# Designing a minibinder for a Roseburia XRE family regulator

The target is an XRE family transcriptional regulator from Roseburia, possibly a single domain of it.

Target sequence: MNEKVVVMANRIIDEENVKIGRLLQNARESHGVLQSELCEATGLTKNHISAVERGVSKASIRMLLGYCEKIGITPNDILGYSELNLIPELQEMINHMDIEQQKCIMDMIELMSK

Starting binder: MSKEEKKELEKEKIARRIDEYMNEVMKNWKDTKKEYDELEKKEEKKGSEEIEEKIKKIIDKPRGYLVELVDLMLEYIAVERQ

In silico complex, binder last:
């Protein structure tokens, strides 16, 4: 295994986790919601919520939906459109779509990134 | 009908809505991509404020498609979590 490749891959993964975690934390804090209140609403542990907000663990769609429901906002209010496809459950649904549908989605994301 | 069966029926309905929406998006995307490509060629030869504004409007179309698609997928997942 090439050490430089492993280090770069881990760094990229950490950056995505941190970006999504910050967006979730900012949404929660800006609406005056405690992590403990999300534990009650979602059934998730405070350690898990804290780890995700710090970028140590990956956010799940369950967590995103729980934030949205508790705060009273939409996923687009928390995350931009390009970040939503990084959520594992959404990626899984896209991966099961018809290949032409997947290609169309990727083309749209690519154009929107310009 | 059982709770489990009602849940699976609702998921099937949402999955069909997603497929129908994506097929509609693909038809519109074909035309949108063509228009974008033509405008990009014109902007490359002769840049103008008018051409630039048309390009900006076209770029907003995929944003709307992706938002609606993601909303449908989240609806499916919400039923799954019941």
């Amino acid at each position: 295994m090439n050490e430089k490749v492993v280090v770069m891959a881990n760094r990229i993964i950490d950056e995505e986790n941190v970006k999504i975690g910050r967006l979730l934390q900012n949404a929660r804090e800006s609406h005056g919601v405690l992590q403990s209140e999300l534990c009650e609403a979602t059934g998730l542990t405070k350690n898990h919520i804290s780890a995700v907000e710090r970028g140590v663990s990956k956010a799940s769609i369950r967590m995103l939906l729980g934030y949205c429901e508790k705060i009273g906002i939409t996923p687009n209010d928390i995350l931009g459109y390009s970040e939503l496809n990084l959520i594992p459950e959404l990626q899984e649904m896209i991966n099961h779509m018809d290949i032409e549908q997947q290609k169309c989605i990727m083309d749209m994301i690519e154009l929107m990134s310009k | 009908m059982s709770k489990e069966e009602k849940k699976e029926l609702e998921k099937e309905k949402i999955a069909r809505r997603i497929d129908e929406y994506m097929n509609e998006v693909m038809k519109n995307w074909k035309d949108t991509k063509k228009e974008y490509d033509e405008l990009e060629k014109k902007e490359e030869k002769k840049g103008s404020e008018e051409i630039e504004e048309k390009i900006k409007k076209i770029i907003d179309k995929p944003r709307g498609y992706l938002v609606e698609l993601v909303d449908l997928m989240l609806e499916y997942i919400a039923v799954e979590r019941q």

Nothing here is measured: every structure and every effect on binding is a model's prediction.

## I18F and Y36E

Would you expect I18F with Y36E to destabilise the binder–target complex?

Yes, it is likely to be severely destabilised. In the binder's first helix, Ile18 only grazes target Met93 and Met97, while Tyr36 rests on target Leu111. The mutant cannot be placed reliably. A charged glutamate is probably a poor partner for leucine, though the bulkier Phe18 may share the blame.

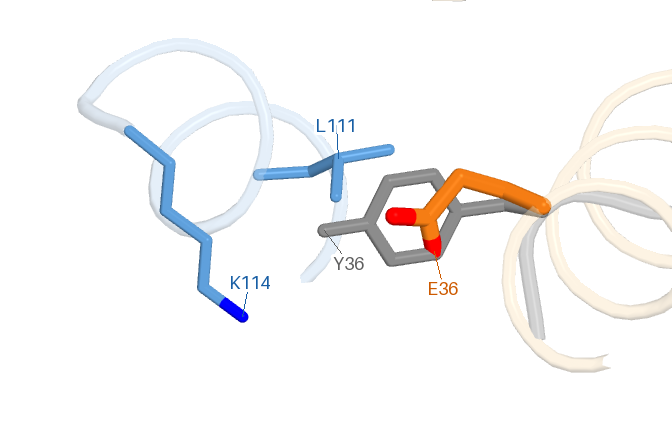
Y36E on the parent's pose near target Leu111 and Lys114, with the old side chain gray, the new one orange and target residues blue. Each close-up shows one of several predicted models, with close polar atoms joined by dashes; the text follows the consensus of the predictions, so the two can differ.

## V67A and M73L

What consequence do V67A and M73L have for binding?

Predicted binding weakens, and the pose becomes uncertain. In the binder's second helix, Val67 touches target Tyr81, and Met73 lies against target Leu90, Met93 and Ile94. Alanine offers less surface, and branched leucine may fit less easily than flexible methionine.

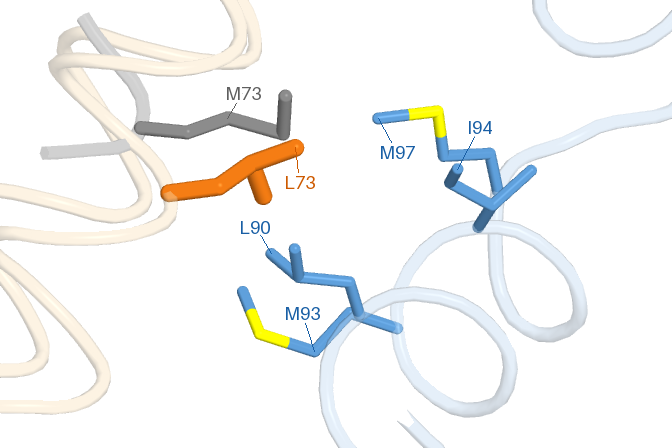
M73L beside target Leu90, Met93, Ile94 and Met97.

## Y36N and I77V

Is Y36N with I77V harmful or helpful?

Harmful, the model suggests, and no dependable pose emerges. Polar asparagine replaces the ring that covers target Leu111, while valine shortens the second-helix residue touching target Ile61, Glu89 and Met93. Either loss of nonpolar surface could be responsible.

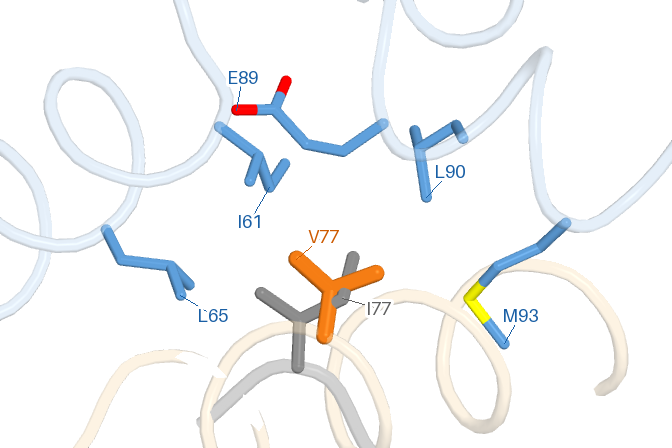
I77V on the parent's pose, with target Ile61, Leu65, Glu89, Leu90 and Met93.

## L74W and R81Q

Would you expect L74W with R81Q to destabilise the complex?

No, the complex is likely stabilised. Binder Leu74, in the second helix, touches target Ile61, Leu65 and Pro75. Tryptophan gives up Leu65 but reaches target Leu64, Leu79, Ile87 and Leu90, and hydrogen-bonds to target Asn76. Near the binder's end, Arg81 sits against the like-charged target Arg62, whereas neutral glutamine settles on target Ile61.

Binder Asp71 also gains a hydrogen bond to target Asn76, while binder Asp19 and Asn23 lose theirs to target Gln101. Wider packing, relief of repulsion or both could explain the gain. This mutant becomes the parent sequence.

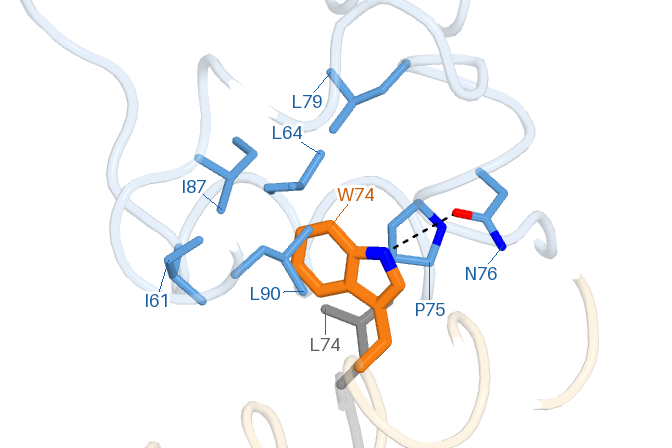
L74W among target Ile61, Leu64, Pro75, Asn76, Leu79, Ile87 and Leu90.

## Y36F and W74L

What consequence do Y36F and W74L have for binding?

Hardly any is predicted, so the parent sequence stays. Binder Phe36 still covers target Leu111, losing the tyrosine's hydrogen bond to target Lys114. Restored binder Leu74 touches target Ile61, Leu65, Pro75 and Ile87, without the bond to target Asn76. Unless the substitutions offset each other, both bonds look dispensable, and R81Q may account for much of the earlier gain.

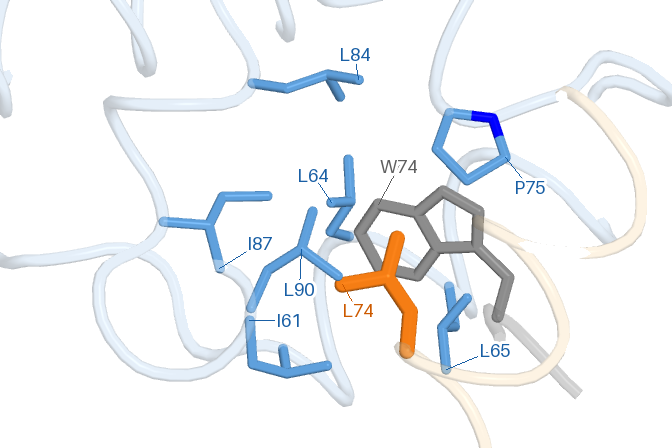
W74L among target Ile61, Leu64, Leu65, Pro75, Leu84, Ile87 and Leu90.

## Y36D and R63I

Is Y36D with R63I harmful or helpful?

Very harmful, by prediction, leaving no trustworthy pose. Aspartate puts a charge where binder Tyr36 meets target Leu111, and isoleucine replaces the long second-helix arginine lying on target Met112. Glutamate, asparagine and aspartate at binder position 36 all appear in poorer mutants while phenylalanine is tolerated, which suggests that the ring matters.

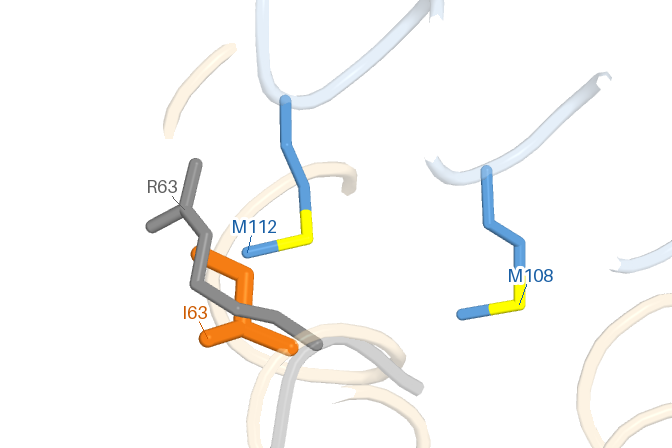
R63I on the parent's pose, near target Met108 and Met112.

## M22K and R63Y

Would you expect M22K with R63Y to destabilise the complex?

Yes, a large loss of stability is likely, and the mutant's placement is unresolved. Binder Met22, in the first helix, nestles against target Gln101, Cys104 and Ile105, where burying a lysine's charge would probably be costly. Binder Arg63 is also displaced from target Met112 by a stiff ring, so the cause remains open.

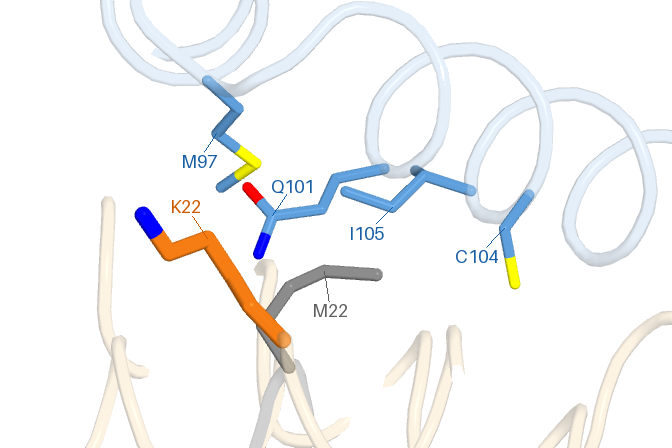
M22K on the parent's pose, with target Met97, Gln101, Cys104 and Ile105.

## I18F and N23Q

What consequence do I18F and N23Q have for binding?

Binding is predicted to become much weaker, with no convincing pose. In the parent sequence, binder Ile18 just brushes target Met93 and Met97, and binder Asn23 scarcely meets target Gln101. Such light contacts do not explain the drop. Both mutants carrying I18F fare very badly, so its ring may lack room.

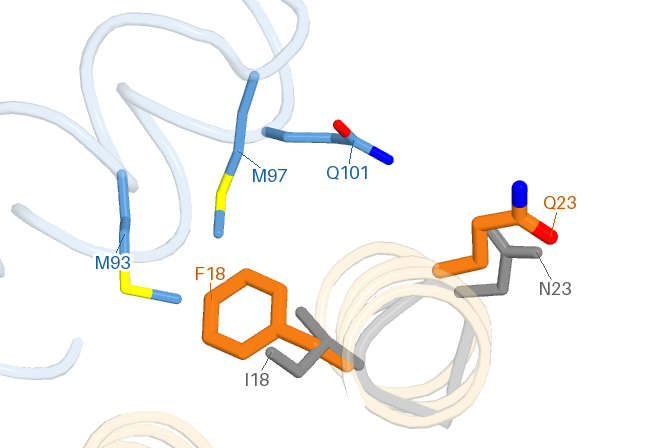
I18F and N23Q on the parent's pose, near target Met93, Met97 and Gln101.

## W29F and K57A

Is W29F with K57A harmful or helpful?

Neither, as far as the model can tell. Phenylalanine in the first helix retains the tryptophan's contacts with target Cys104, Asp107, Met108 and Leu111, so a smaller nonpolar ring seems sufficient. Binder position 57 has no lasting target contact as lysine or alanine. Binder Asp19 and Asn23 regain their hydrogen bonds to target Gln101 without net benefit, and the parent sequence is kept.

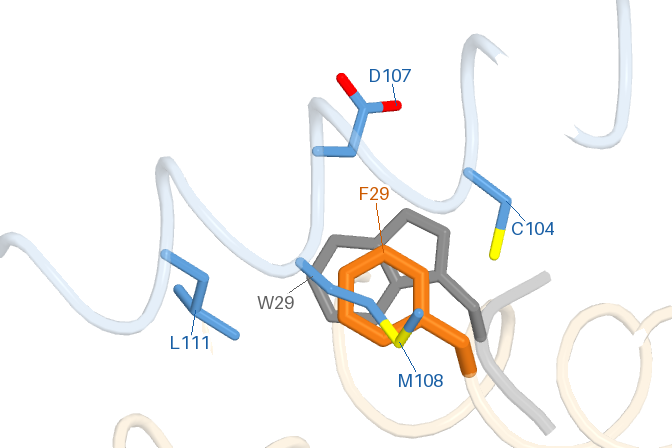
W29F against target Cys104, Asp107, Met108 and Leu111.

## L66N and Y76R

Would you expect L66N with Y76R to destabilise the complex?

Yes, it is likely destabilised, and the binder sits differently. Binder Leu66, midway along the second helix, packs against target Met108, Ile109 and Met112, but asparagine makes no steady contact. Binder Tyr76 rests on target Met93, whereas arginine hydrogen-bonds to target Asn76 and touches target Leu79. These new contacts apparently cannot replace the lost hydrophobic packing.

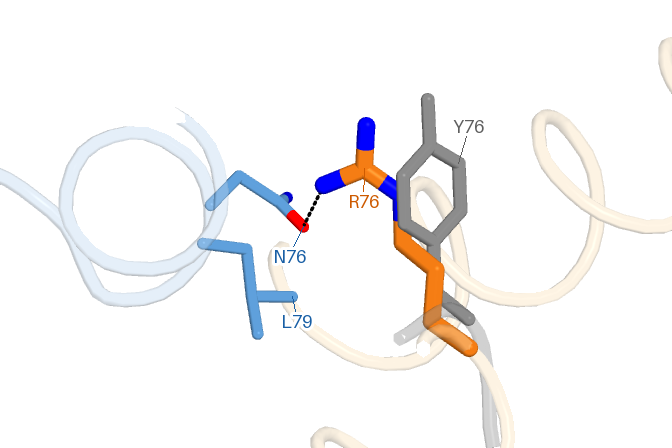
Y76R near target Asn76 and Leu79, with the parent binder laid onto the mutant's pose.

## L66A and Q81G

What consequence do L66A and Q81G have for binding?

Modelled binding becomes far weaker, and no clear pose remains. Alanine is probably too short to span target Met108, Ile109 and Met112 as binder Leu66 does. Glycine removes the side chain with which binder Gln81 touches target Ile61, and may also fray the helix end.

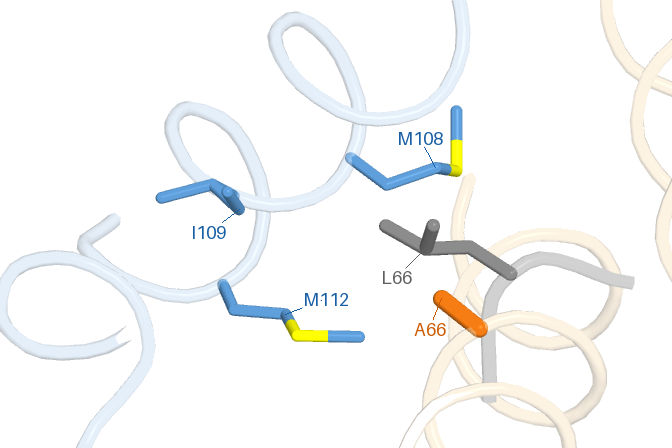
L66A facing target Met108, Ile109 and Met112.

## M26V and P62V

Is M26V with P62V harmful or helpful?

Very helpful, according to the prediction. Binder Val26, in the first helix, keeps the methionine's contacts with target Glu100, Gln101 and Cys104. In the second helix, Pro62 touches target Met108, and valine extends this to target Met112. Binder Ile59 now reaches that methionine too, and binder Asp19 and Asn23 hydrogen-bond to target Gln101.

Replacing proline restores a backbone amide hydrogen and may let the helix seat better, although neither substitution is tested alone. This mutant becomes the parent sequence.

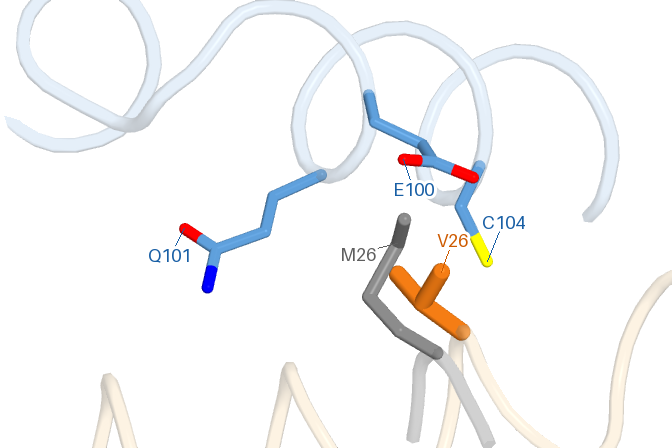
M26V beside target Glu100, Gln101 and Cys104.

## W29Y and Y65L

Would you expect W29Y with Y65L to destabilise the complex?

Yes, destabilisation is likely. Binder Tyr29 keeps target Cys104, Asp107 and Met108 but loses Leu111. Binder Leu65, like the tyrosine before it, touches target Met108, while binder Val67 slips off target Tyr81. Since phenylalanine is tolerated at binder position 29, the fault may lie with the added hydroxyl or the smaller residue at 65.

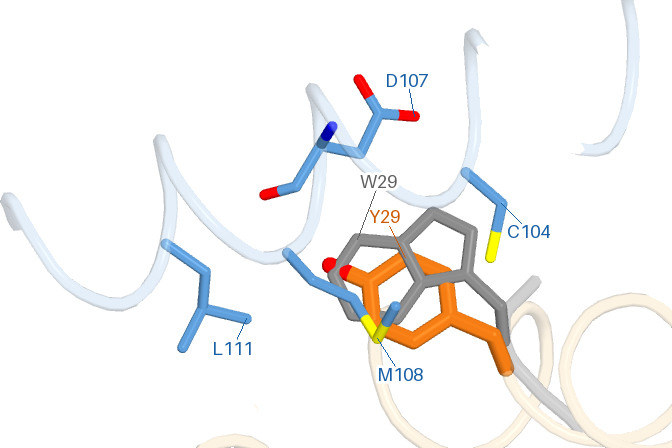
W29Y with target Cys104, Asp107, Met108 and Leu111.

## V67N and D71Q

What consequence do V67N and D71Q have for binding?

Weaker binding is predicted. Binder Val67 leans on target Tyr81 and hydrogen-bonds through its backbone to target Asn76; asparagine trades both for a hydrogen bond to that tyrosine. One turn along, binder Gln71 loses the aspartate's bond to target Asn76. The new polar contact seems poor compensation for letting go of this part of the target.

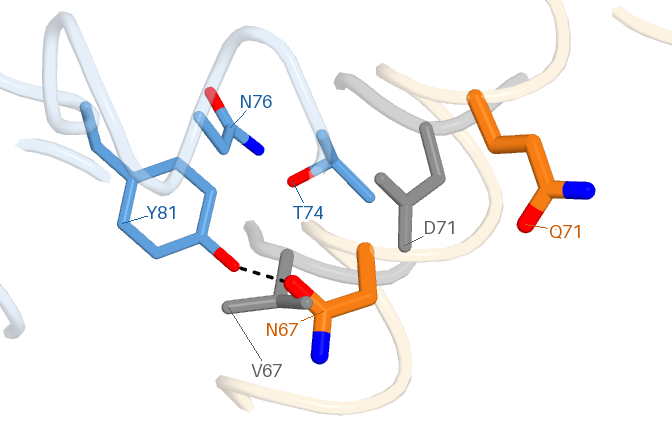
V67N and D71Q near target Thr74, Asn76 and Tyr81.

## L66F and W74Y

Is L66F with W74Y harmful or helpful?

Markedly harmful, the model indicates. In this parent, binder Leu66 touches target Tyr81, Met108 and Ile109; phenylalanine leaves Met108 and adds target Leu84 and Met112. Binder Tyr74 loses the tryptophan's contacts with target Leu64 and Ile87, and brings a hydroxyl into nonpolar surroundings. Binder Val25 also leaves target Met108, and binder Ile59 shifts from target Met112 to Leu111, suggesting that the ring at 66 disturbs nearby packing.

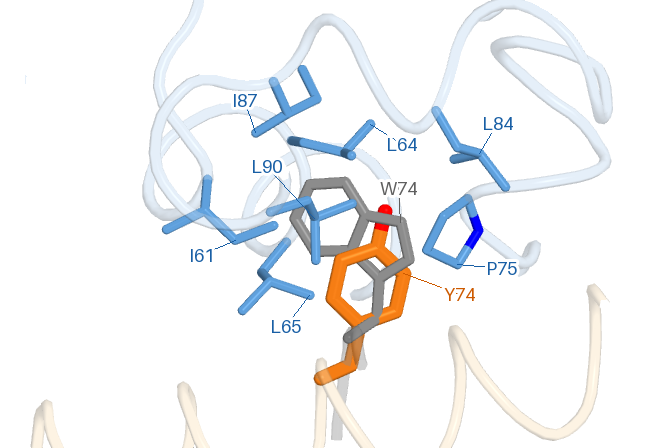
W74Y among target Ile61, Leu64, Leu65, Pro75, Leu84, Ile87 and Leu90.

## E35R and R63A

Would you expect E35R with R63A to destabilise the complex?

Yes, the complex is probably less stable. Binder position 35, in the first helix, has no steady target contact with either charge, and binder Ala63 still touches target Met112, so the direct contacts explain little. Elsewhere, binder Val67 loses its backbone bond to target Asn76, and binder Trp29 leaves target Leu111 while hydrogen-bonding to target Asp107.

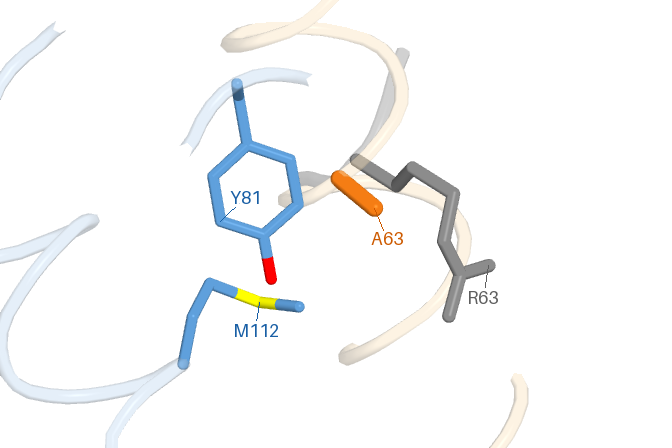
R63A near target Tyr81 and Met112.

## L66F and V67A

What consequence do L66F and V67A have for binding?

Binding is expected to weaken. Binder Phe66 keeps the leucine's partners and adds target Leu84 and Met112, but binder Ala67 loses hold of target Asn76 and Tyr81. Binder Val25 and Ile59 shift just as in the other L66F mutant, which supports the idea that the ring crowds its neighbours. Touching more of the target need not mean a better fit.

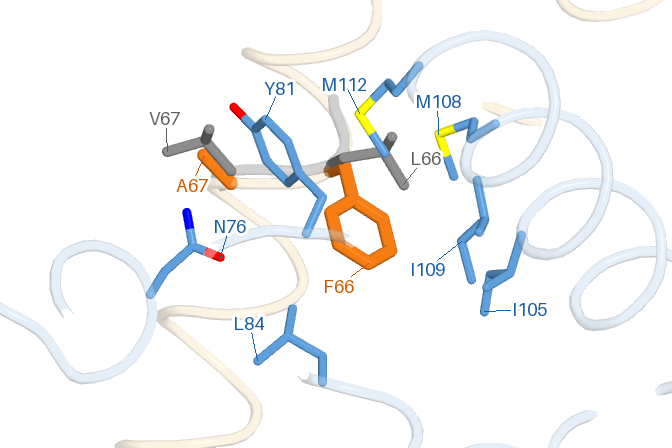
L66F and V67A with target Asn76, Tyr81, Leu84, Ile105, Met108, Ile109 and Met112.

## D71L and W74F

Is D71L with W74F harmful or helpful?

Harmful, in the model. Binder Leu71 swaps the aspartate's hydrogen bond to target Asn76 for packing on target Pro75. Binder Phe74 keeps the tryptophan's partners except target Ile87, and binder Val67 loses both its backbone bond and its contact with target Tyr81. Because leucine is tolerated at binder position 74, ring size alone is an unlikely explanation; losing Asp71 may contribute.

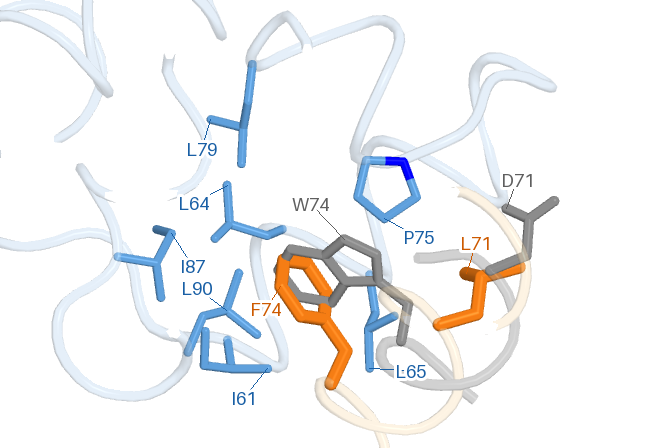
W74F and D71L near target Ile61, Leu64, Leu65, Pro75, Leu79, Ile87 and Leu90.

## What does this target want from a binder?

The best design carries M26V, P62V, L74W and R81Q. Its interface is confidently modelled, and its predicted binding is far better than the starting binder's.

Final binder: MSKEEKKELEKEKIARRIDEYMNEVVKNWKDTKKEYDELEKKEEKKGSEEIEEKIKKIIDKVRGYLVELVDLMWEYIAVEQQ

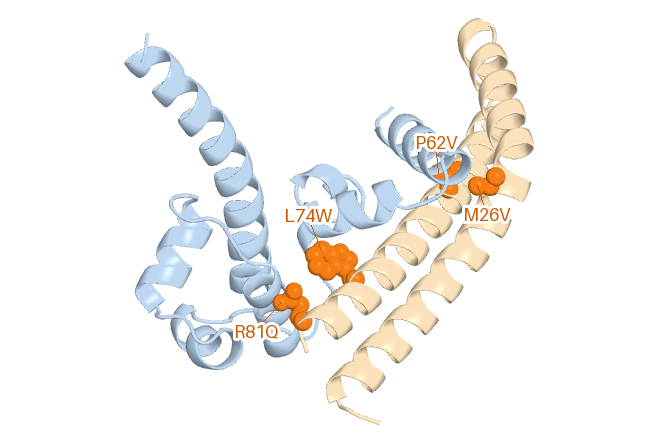
The final complex, with the target pale blue, the binder pale orange and side chains that differ from the start shown as orange spheres.

The predictions favor a largely hydrophobic face spread over both binder helices. Against the target helix running from Glu100 to Met112, they favor binder Met22, Val26 and Val62, a leucine at 66, tryptophan or phenylalanine at 29, and tyrosine or phenylalanine at 36. Binder Met73, Ile77 and a tryptophan or leucine at 74 cover the patch around target Ile61, Pro75, Leu90 and Met93. Binder Val67 and Asp71 engage target Asn76, and neutral glutamine at binder position 81 appears preferable to arginine near target Arg62.

The predictions disfavor mutants that put charged or small polar residues at binder positions 22, 36 or 66, shrink or enlarge Leu66, put phenylalanine at 18, or replace Arg63, Val67 or Asp71. Every substitution is made as part of a pair, so these preferences are inferences from the overall pattern.